Scientist: What surface does this minibinder cover on its target, a DUF2849 domain-containing protein from Alphaproteobacteria?

The target sequence is: MKAITGNRLTDGVVVYLAPDGTWTERLEKARLFEKEEAEAALEAARRRVTEIASVYLIEAEPGGKAAGREALRETIRNAGPTVRPDLGKQAAGPR

The 77-residue starting binder is: SKYRNILKFLYNKQETVPPGGKEDEDLLEETMKKMKLFFKAKGELDEAKRILRRVIRREKDRHIVALAKIIFRYLSQ

Predicted starting complex, target first:
């Protein structure tokens, strides 16, 4: 299946389009599209959003799993910058 | 801080700009168009450019510096 991802312009965080039309930081909450629907959904999302840049399709499976040929890249991207863990999502911390 | 937010954007974007094809170049250009519009609408375009210049000067990762230069040039057009 496919998901729609991008970068939030306010702080650069990697986000995903959720079923309610909002953008979530959690891939497990992303809306999943069948292959046949994904391109139209992508183009609609690109036209609609002004605060999310770099909007593109990824392969994903239920449970927040990046899949396909780019699975490693998208898994790393989901966690945030791996070369700067202090800038990643885990650095946001429970605090 | 706006510096930290832009730095985070650069590092996150760098991890999505792997081996370039035409599609990756188009995506980067779309990104820069949105950044320019976003910062112009907020009245923060000059500040964003100033921060990018600081990144170019301070950061040691050559890929981050290269990306910051590309974006700075685009925002300056």
């Amino acid at each position: 299946m496919k998901a729609i991802t991008g970068n939030r312009l306010t702080d650069g965080v990697v986000v995903y389009l959720a079923p309610d039309g909002t953008w979530t930081e959690r891939l497990e909450k992303a809306r999943l599209f069948e292959k046949e629907e994904a391109e139209a959904a992508l183009e609609a999302a690109r036209r609609r959003v002004t605060e999310i840049a770099s909007v593109y399709l990824i392969e994903a499976e239920p449970g927040g799993k990046a899949a396909g040929r780019e699975a490693l890249r998208e898994t790393i991207r989901n966690a945030g910058p791996t070369v700067r863990p202090d800038l990643g999502k885990q650095a946001a911390g429970p605090r | 801080s706006k510096y930290r937010n832009i730095l985070k954007f650069l590092y996150n974007k760098q991890e999505t700009v792997p081996p370039g094809g035409k599609e990756d170049e188009d995506l980067l250009e779309e990104t820069m168009k949105k950044m320019k519009l976003f910062f112009k609408a907020k009245g923060e375009l000059d500040e964003a450019k100033r921060i990018l210049r600081r990144v170019i000067r301070r950061e040691k990762d050559r890929h981050i510096v290269a990306l910051a230069k590309i974006i700075f040039r685009y925002l300056s057009q």

Colleague: It covers mostly loops, with some adjoining strand and helix. The binder's first helix lies across the target's N7 to V14 stretch and its P81 to L87 loop. The second helix meets target L9, T10 and the region around A53 and S54. The structures here are computed rather than measured, so every effect on binding is a prediction too.

Scientist: What does the binder mutation K34->H do?

Colleague: It ranks far lower than the start. Binder K34, in the second helix, rests against target A53 and hydrogen-bonds to the backbone of V49 and I52. The histidine variant has no dependable placement, but a short, rigid side chain probably cannot reach the carbonyls that lysine does.

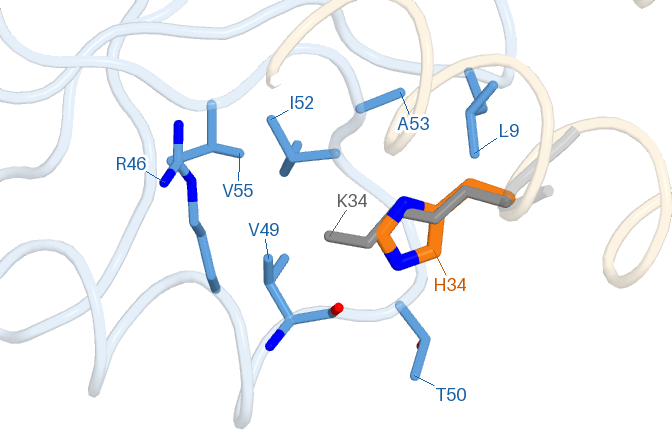
K34->H is overlaid on the earlier pose near target V49, I52 and A53, with the old side chain gray, the new one orange and target residues blue. Dashes in these pictures mark polar contacts in a single prediction; the text counts only contacts that most of the models share.

Scientist: And T31->W, a turn earlier in that helix?

Colleague: That is predicted to diminish binding sharply. Binder T31 sits against target A53 and hydrogen-bonds to the S54 backbone. Tryptophan's contacts are uncertain, though it removes the hydroxyl and puts a large ring where there may be little room.

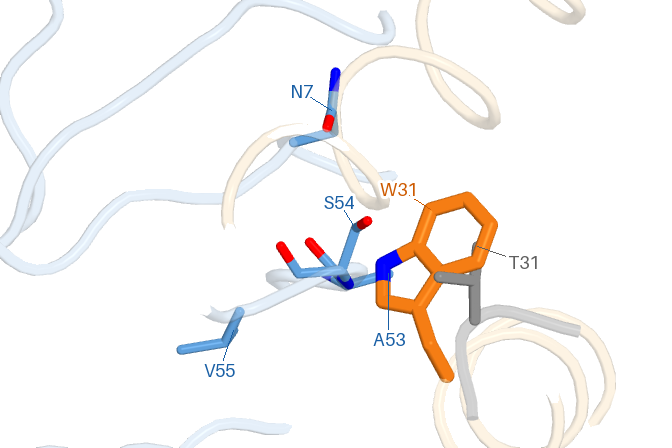
T31->W is superimposed on the earlier pose beside target A53, S54 and V55.

Scientist: Moving to the first helix, how does F9->Y fare?

Colleague: By the model, it is much less likely to bind than the start. Binder F9 nestles among target N7, L9 and G12. The variant cannot be placed with confidence, so I can only infer that the added hydroxyl lacks space or a polar partner.

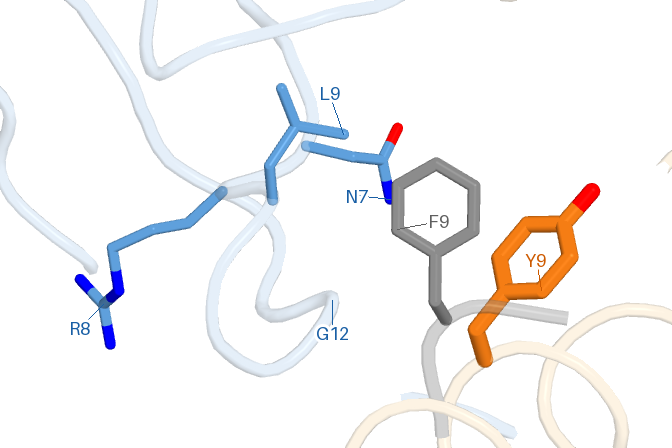
F9->Y appears on the earlier pose among target N7, R8, L9 and G12.

Scientist: What about E15->D?

Colleague: It ranks lower. Binder E15, late in the first helix, touches target P81 and hydrogen-bonds to both the backbone and side chain of T82. Aspartate keeps the charge but is one carbon shorter, so it may pay for burying an acid without reaching those partners. Its modelled position is too uncertain to confirm that.

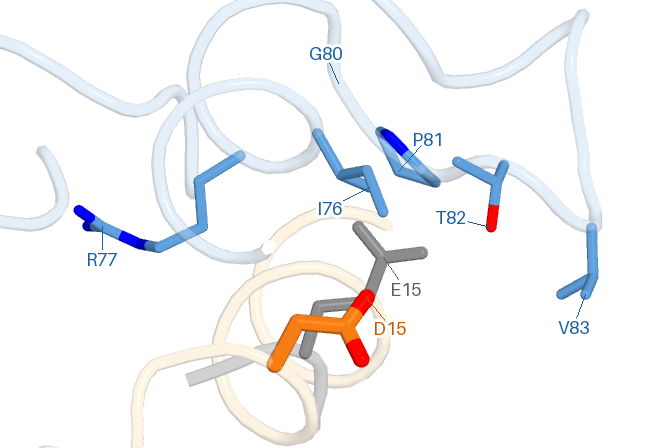
E15->D is shown with target R77, P81 and T82.

Scientist: What happens with F9->P?

Colleague: It is expected to hurt a great deal, and no reliable complex emerges. Proline removes the ring that meets target N7, L9 and G12. It also lacks the backbone amide hydrogen needed in mid-helix, so it may distort the binder as well.

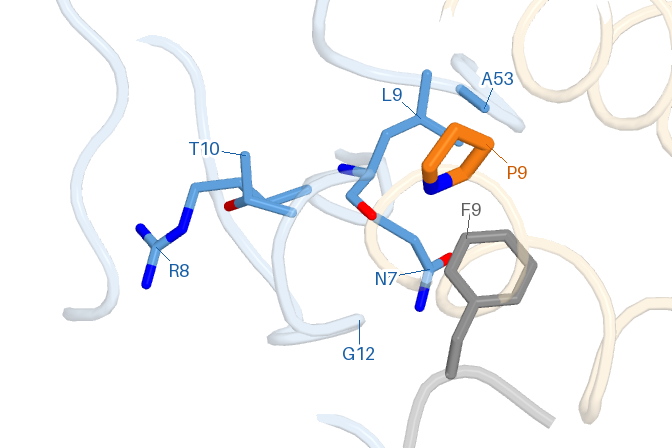
F9->P is laid onto the earlier pose near target N7, L9 and G12.

Scientist: How does Y11->F compare with the start?

Colleague: It ranks far lower. Binder Y11, in the first helix, lies against target P81, V83, R84 and L87. Phenylalanine lacks only the hydroxyl, which suggests that group matters. Yet no hydrogen bond is assigned to it, and the variant's placement is unclear, so the contacts don't explain the drop.

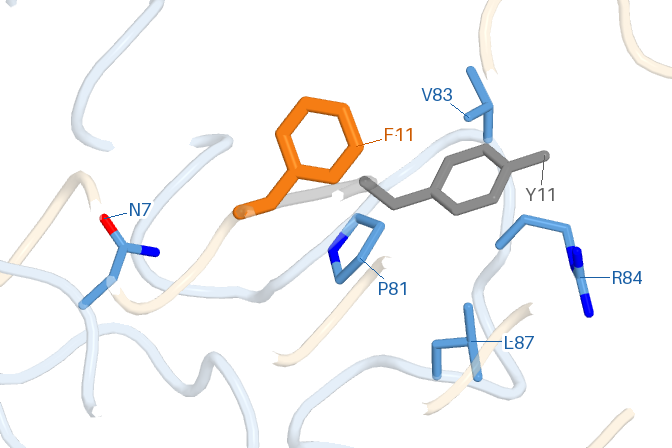
Y11->F is overlaid on the earlier pose beside target P81, V83, R84 and L87.

Scientist: And the round with T31->Y?

Colleague: Tyrosine is predicted to diminish binding, and its contacts are unresolved. Both aromatic replacements fall below threonine, which fits the idea that the second helix needs a small residue to approach target A53 and the S54 backbone.

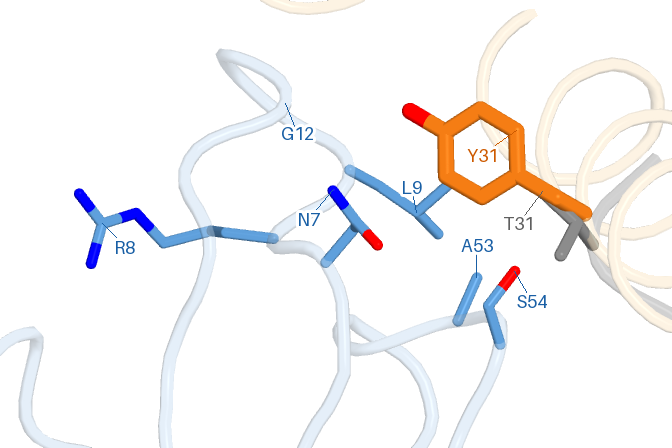
T31->Y is drawn with target N7, L9, A53 and S54.

Scientist: What does T16->Y do?

Colleague: The model makes it far less likely to bind. Binder T16, at the end of the first helix, touches target R77. Aromatic rings can stack against arginine, but there is no trustworthy arrangement showing that here. The ring may simply be too bulky.

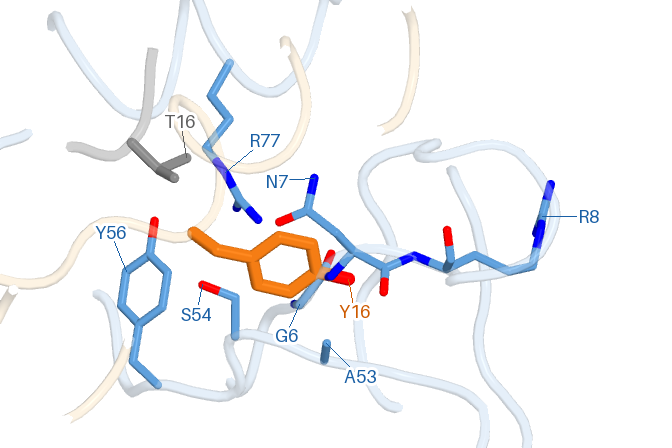
T16->Y is set on the earlier pose near target S54, Y56 and R77.

Scientist: How about F38->W?

Colleague: That mutation is expected to hurt badly. Binder F38, in the second helix, covers target L9 and T10. Where tryptophan would sit is unclear, but its wider ring system may not fit the surface that phenylalanine matches.

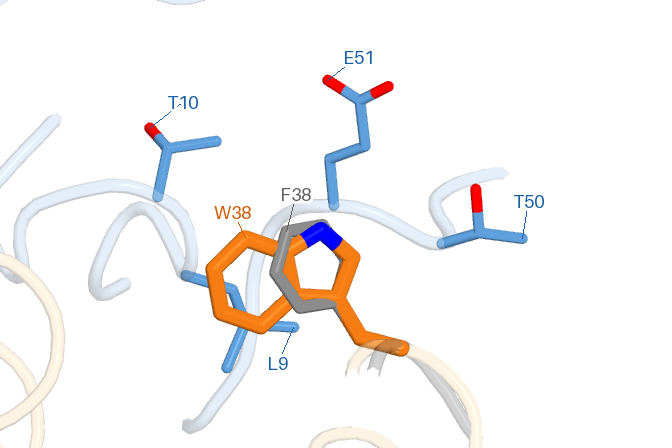
F38->W is superimposed on the earlier pose with target L9, T10, T50 and E51.

Scientist: What comes of F9->R?

Colleague: It ranks far lower, leaving the start as the running best. No convincing bound structure is predicted. A flexible, charged side chain is presumably costly to bury where the nonpolar ring meets target N7, L9 and G12.

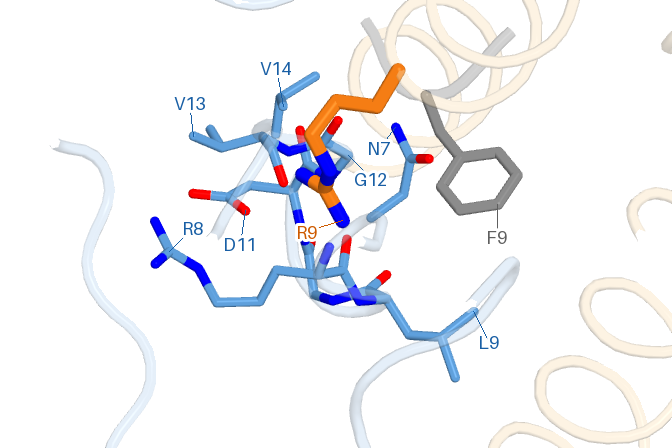
F9->R appears on the earlier pose along target N7 through V14.

Scientist: And E15->P?

Colleague: This is predicted to boost binding and becomes the running best. Proline touches target R77 in place of glutamate's contacts with P81 and T82. Elsewhere, binder N12 loses its hydrogen bond to the target G12 backbone, and binder M35 loses contact with target L9. Since aspartate ranks below glutamate, a compact, uncharged residue may suit this spot, rather than merely a shorter one. Proline is probably also easier to accommodate near the helix end than at position 9.

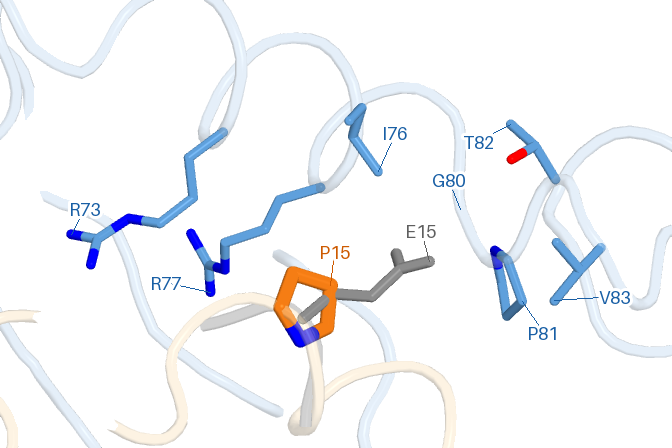
E15->P is shown among target R73, R77, P81 and T82.

Scientist: With P15 carried forward, what does L7->F do?

Colleague: It ranks far below the running best. Binder L7, in the first helix, makes a nonpolar contact with target L87. Phenylalanine is nonpolar too, so size or shape is the likely problem, although the variant's contacts cannot be read reliably.

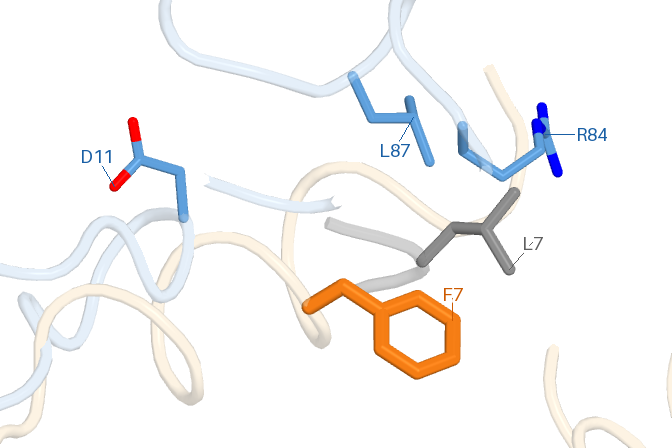
L7->F is laid onto the earlier pose near target D11, R84 and L87.

Scientist: What about K13->L?

Colleague: It is expected to help, and it joins P15 in the running best. Binder K13, in the first helix, hydrogen-bonds to target S54, whereas leucine only grazes N7 and S54. Binder N5 gains contact with target T10 and a hydrogen bond to its backbone, and binder K8 moves from target D11 to G12. Binder F9 and N12 stop resting against target D11 and G12, respectively. The benefit may come from this resettling, or from shedding a partly buried charge.

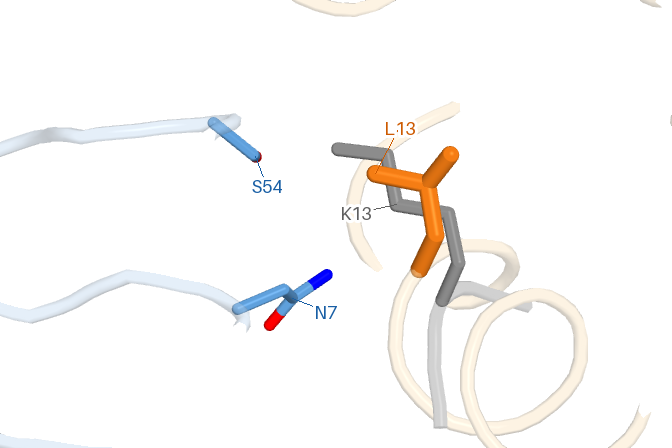
K13->L is drawn beside target N7 and S54.

Scientist: On that background, how does F9->V do?

Colleague: By the model, it is less likely to bind, so F9 stays. In the running best, the ring reaches target N7, R8, L9, G12 and A53. Valine keeps only L9, and binder N5 no longer rests against target T10. Together with tyrosine, proline and arginine, this suggests the site needs both the breadth and the nonpolar character of phenylalanine.

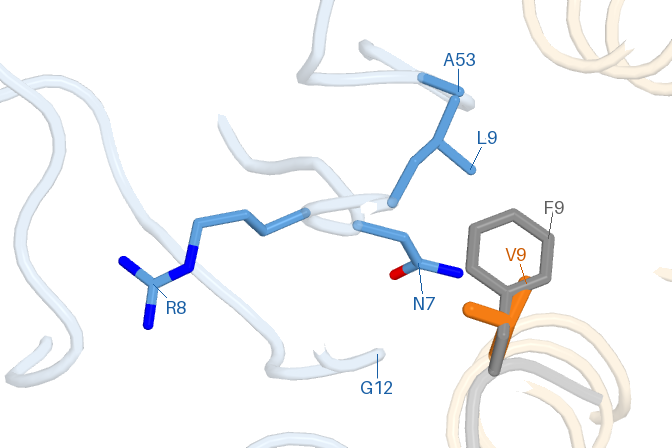
F9->V is shown with target N7, R8, L9, G12 and A53.

Scientist: What is the effect of K8->T?

Colleague: It ranks higher and is kept alongside L13 and P15. Binder K8, in the first helix, touches target G12 and L87, while threonine retains just G12. No contact is gained to explain the result. Removing a flexible positive side chain near an arginine-bearing surface might contribute.

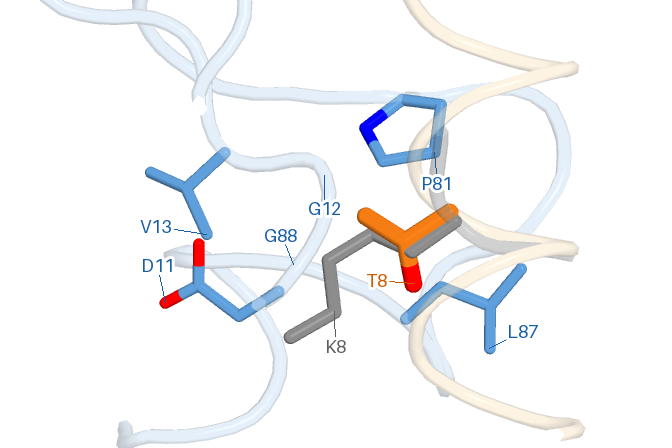
K8->T is pictured near target D11, G12 and L87.

Scientist: And L7->Y?

Colleague: It is predicted to diminish binding greatly, so L7 stays. Tyrosine keeps the contact with target L87 and adds a hydrogen bond to R84. Binder N12 and P15 gain contacts with target G12 and R77, respectively, and binder D24 forms a salt bridge with target R73. However, binder R4 loses its hold on the target D86 backbone and L87, and binder F9 loses target A53. Given the phenylalanine result, an aromatic ring here may displace contacts worth more than any it adds.

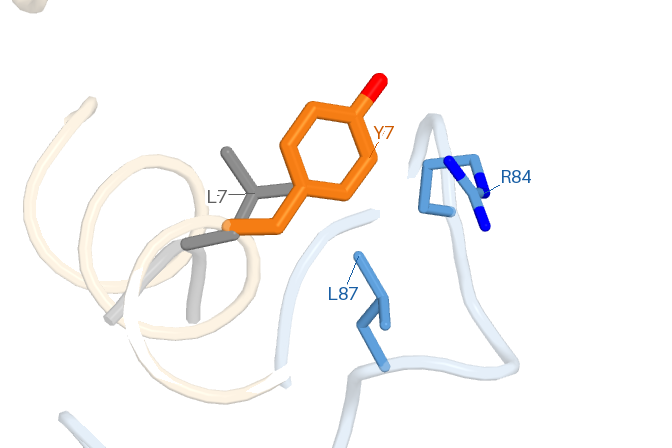
L7->Y is shown beside target R84 and L87.

Scientist: Which design comes out best overall?

Colleague: The one carrying K8->T/K13->L/E15->P. It ranks far higher than the start, and its interface is confidently predicted.

Its sequence is: SKYRNILTFLYNLQPTVPPGGKEDEDLLEETMKKMKLFFKAKGELDEAKRILRRVIRREKDRHIVALAKIIFRYLSQ

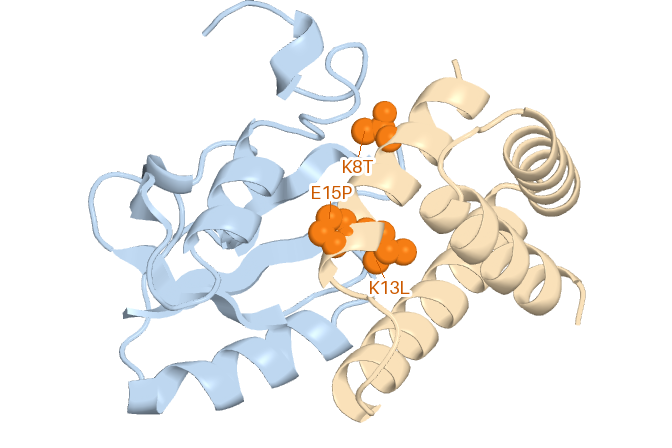
The whole final complex shows the target in pale blue and the binder in pale orange, with the K8->T/K13->L/E15->P side chains as orange spheres.

Scientist: So what does this target want from a binder?

Colleague: The predictions favor closely fitted side chains surrounded by hydrogen bonds to the target's backbone. On the binder's first helix, that means phenylalanine at 9 against target N7, L9, G12 and A53, tyrosine at 11 along the target's P81 to L87 loop, and leucine at 7 against target L87. Binder R4, N5 and N12 bond to the backbone of target D86, T10 and G12, respectively, though no mutation tests their importance.

On the second helix, they favor a small residue such as threonine at 31, phenylalanine at 38 over target L9 and T10, and lysine at 34, which reaches the backbone of target R46 and I52 in the final complex. At binder positions 8, 13 and 15, they prefer uncharged threonine, leucine and proline to the original charged residues.

They argue against aromatic rings at binder positions 7, 16 and 31, tryptophan at 38, histidine at 34, aspartate at 15, and replacing F9 or Y11 even with a close relative. On this surface, fit appears to matter more than an extra hydrogen bond.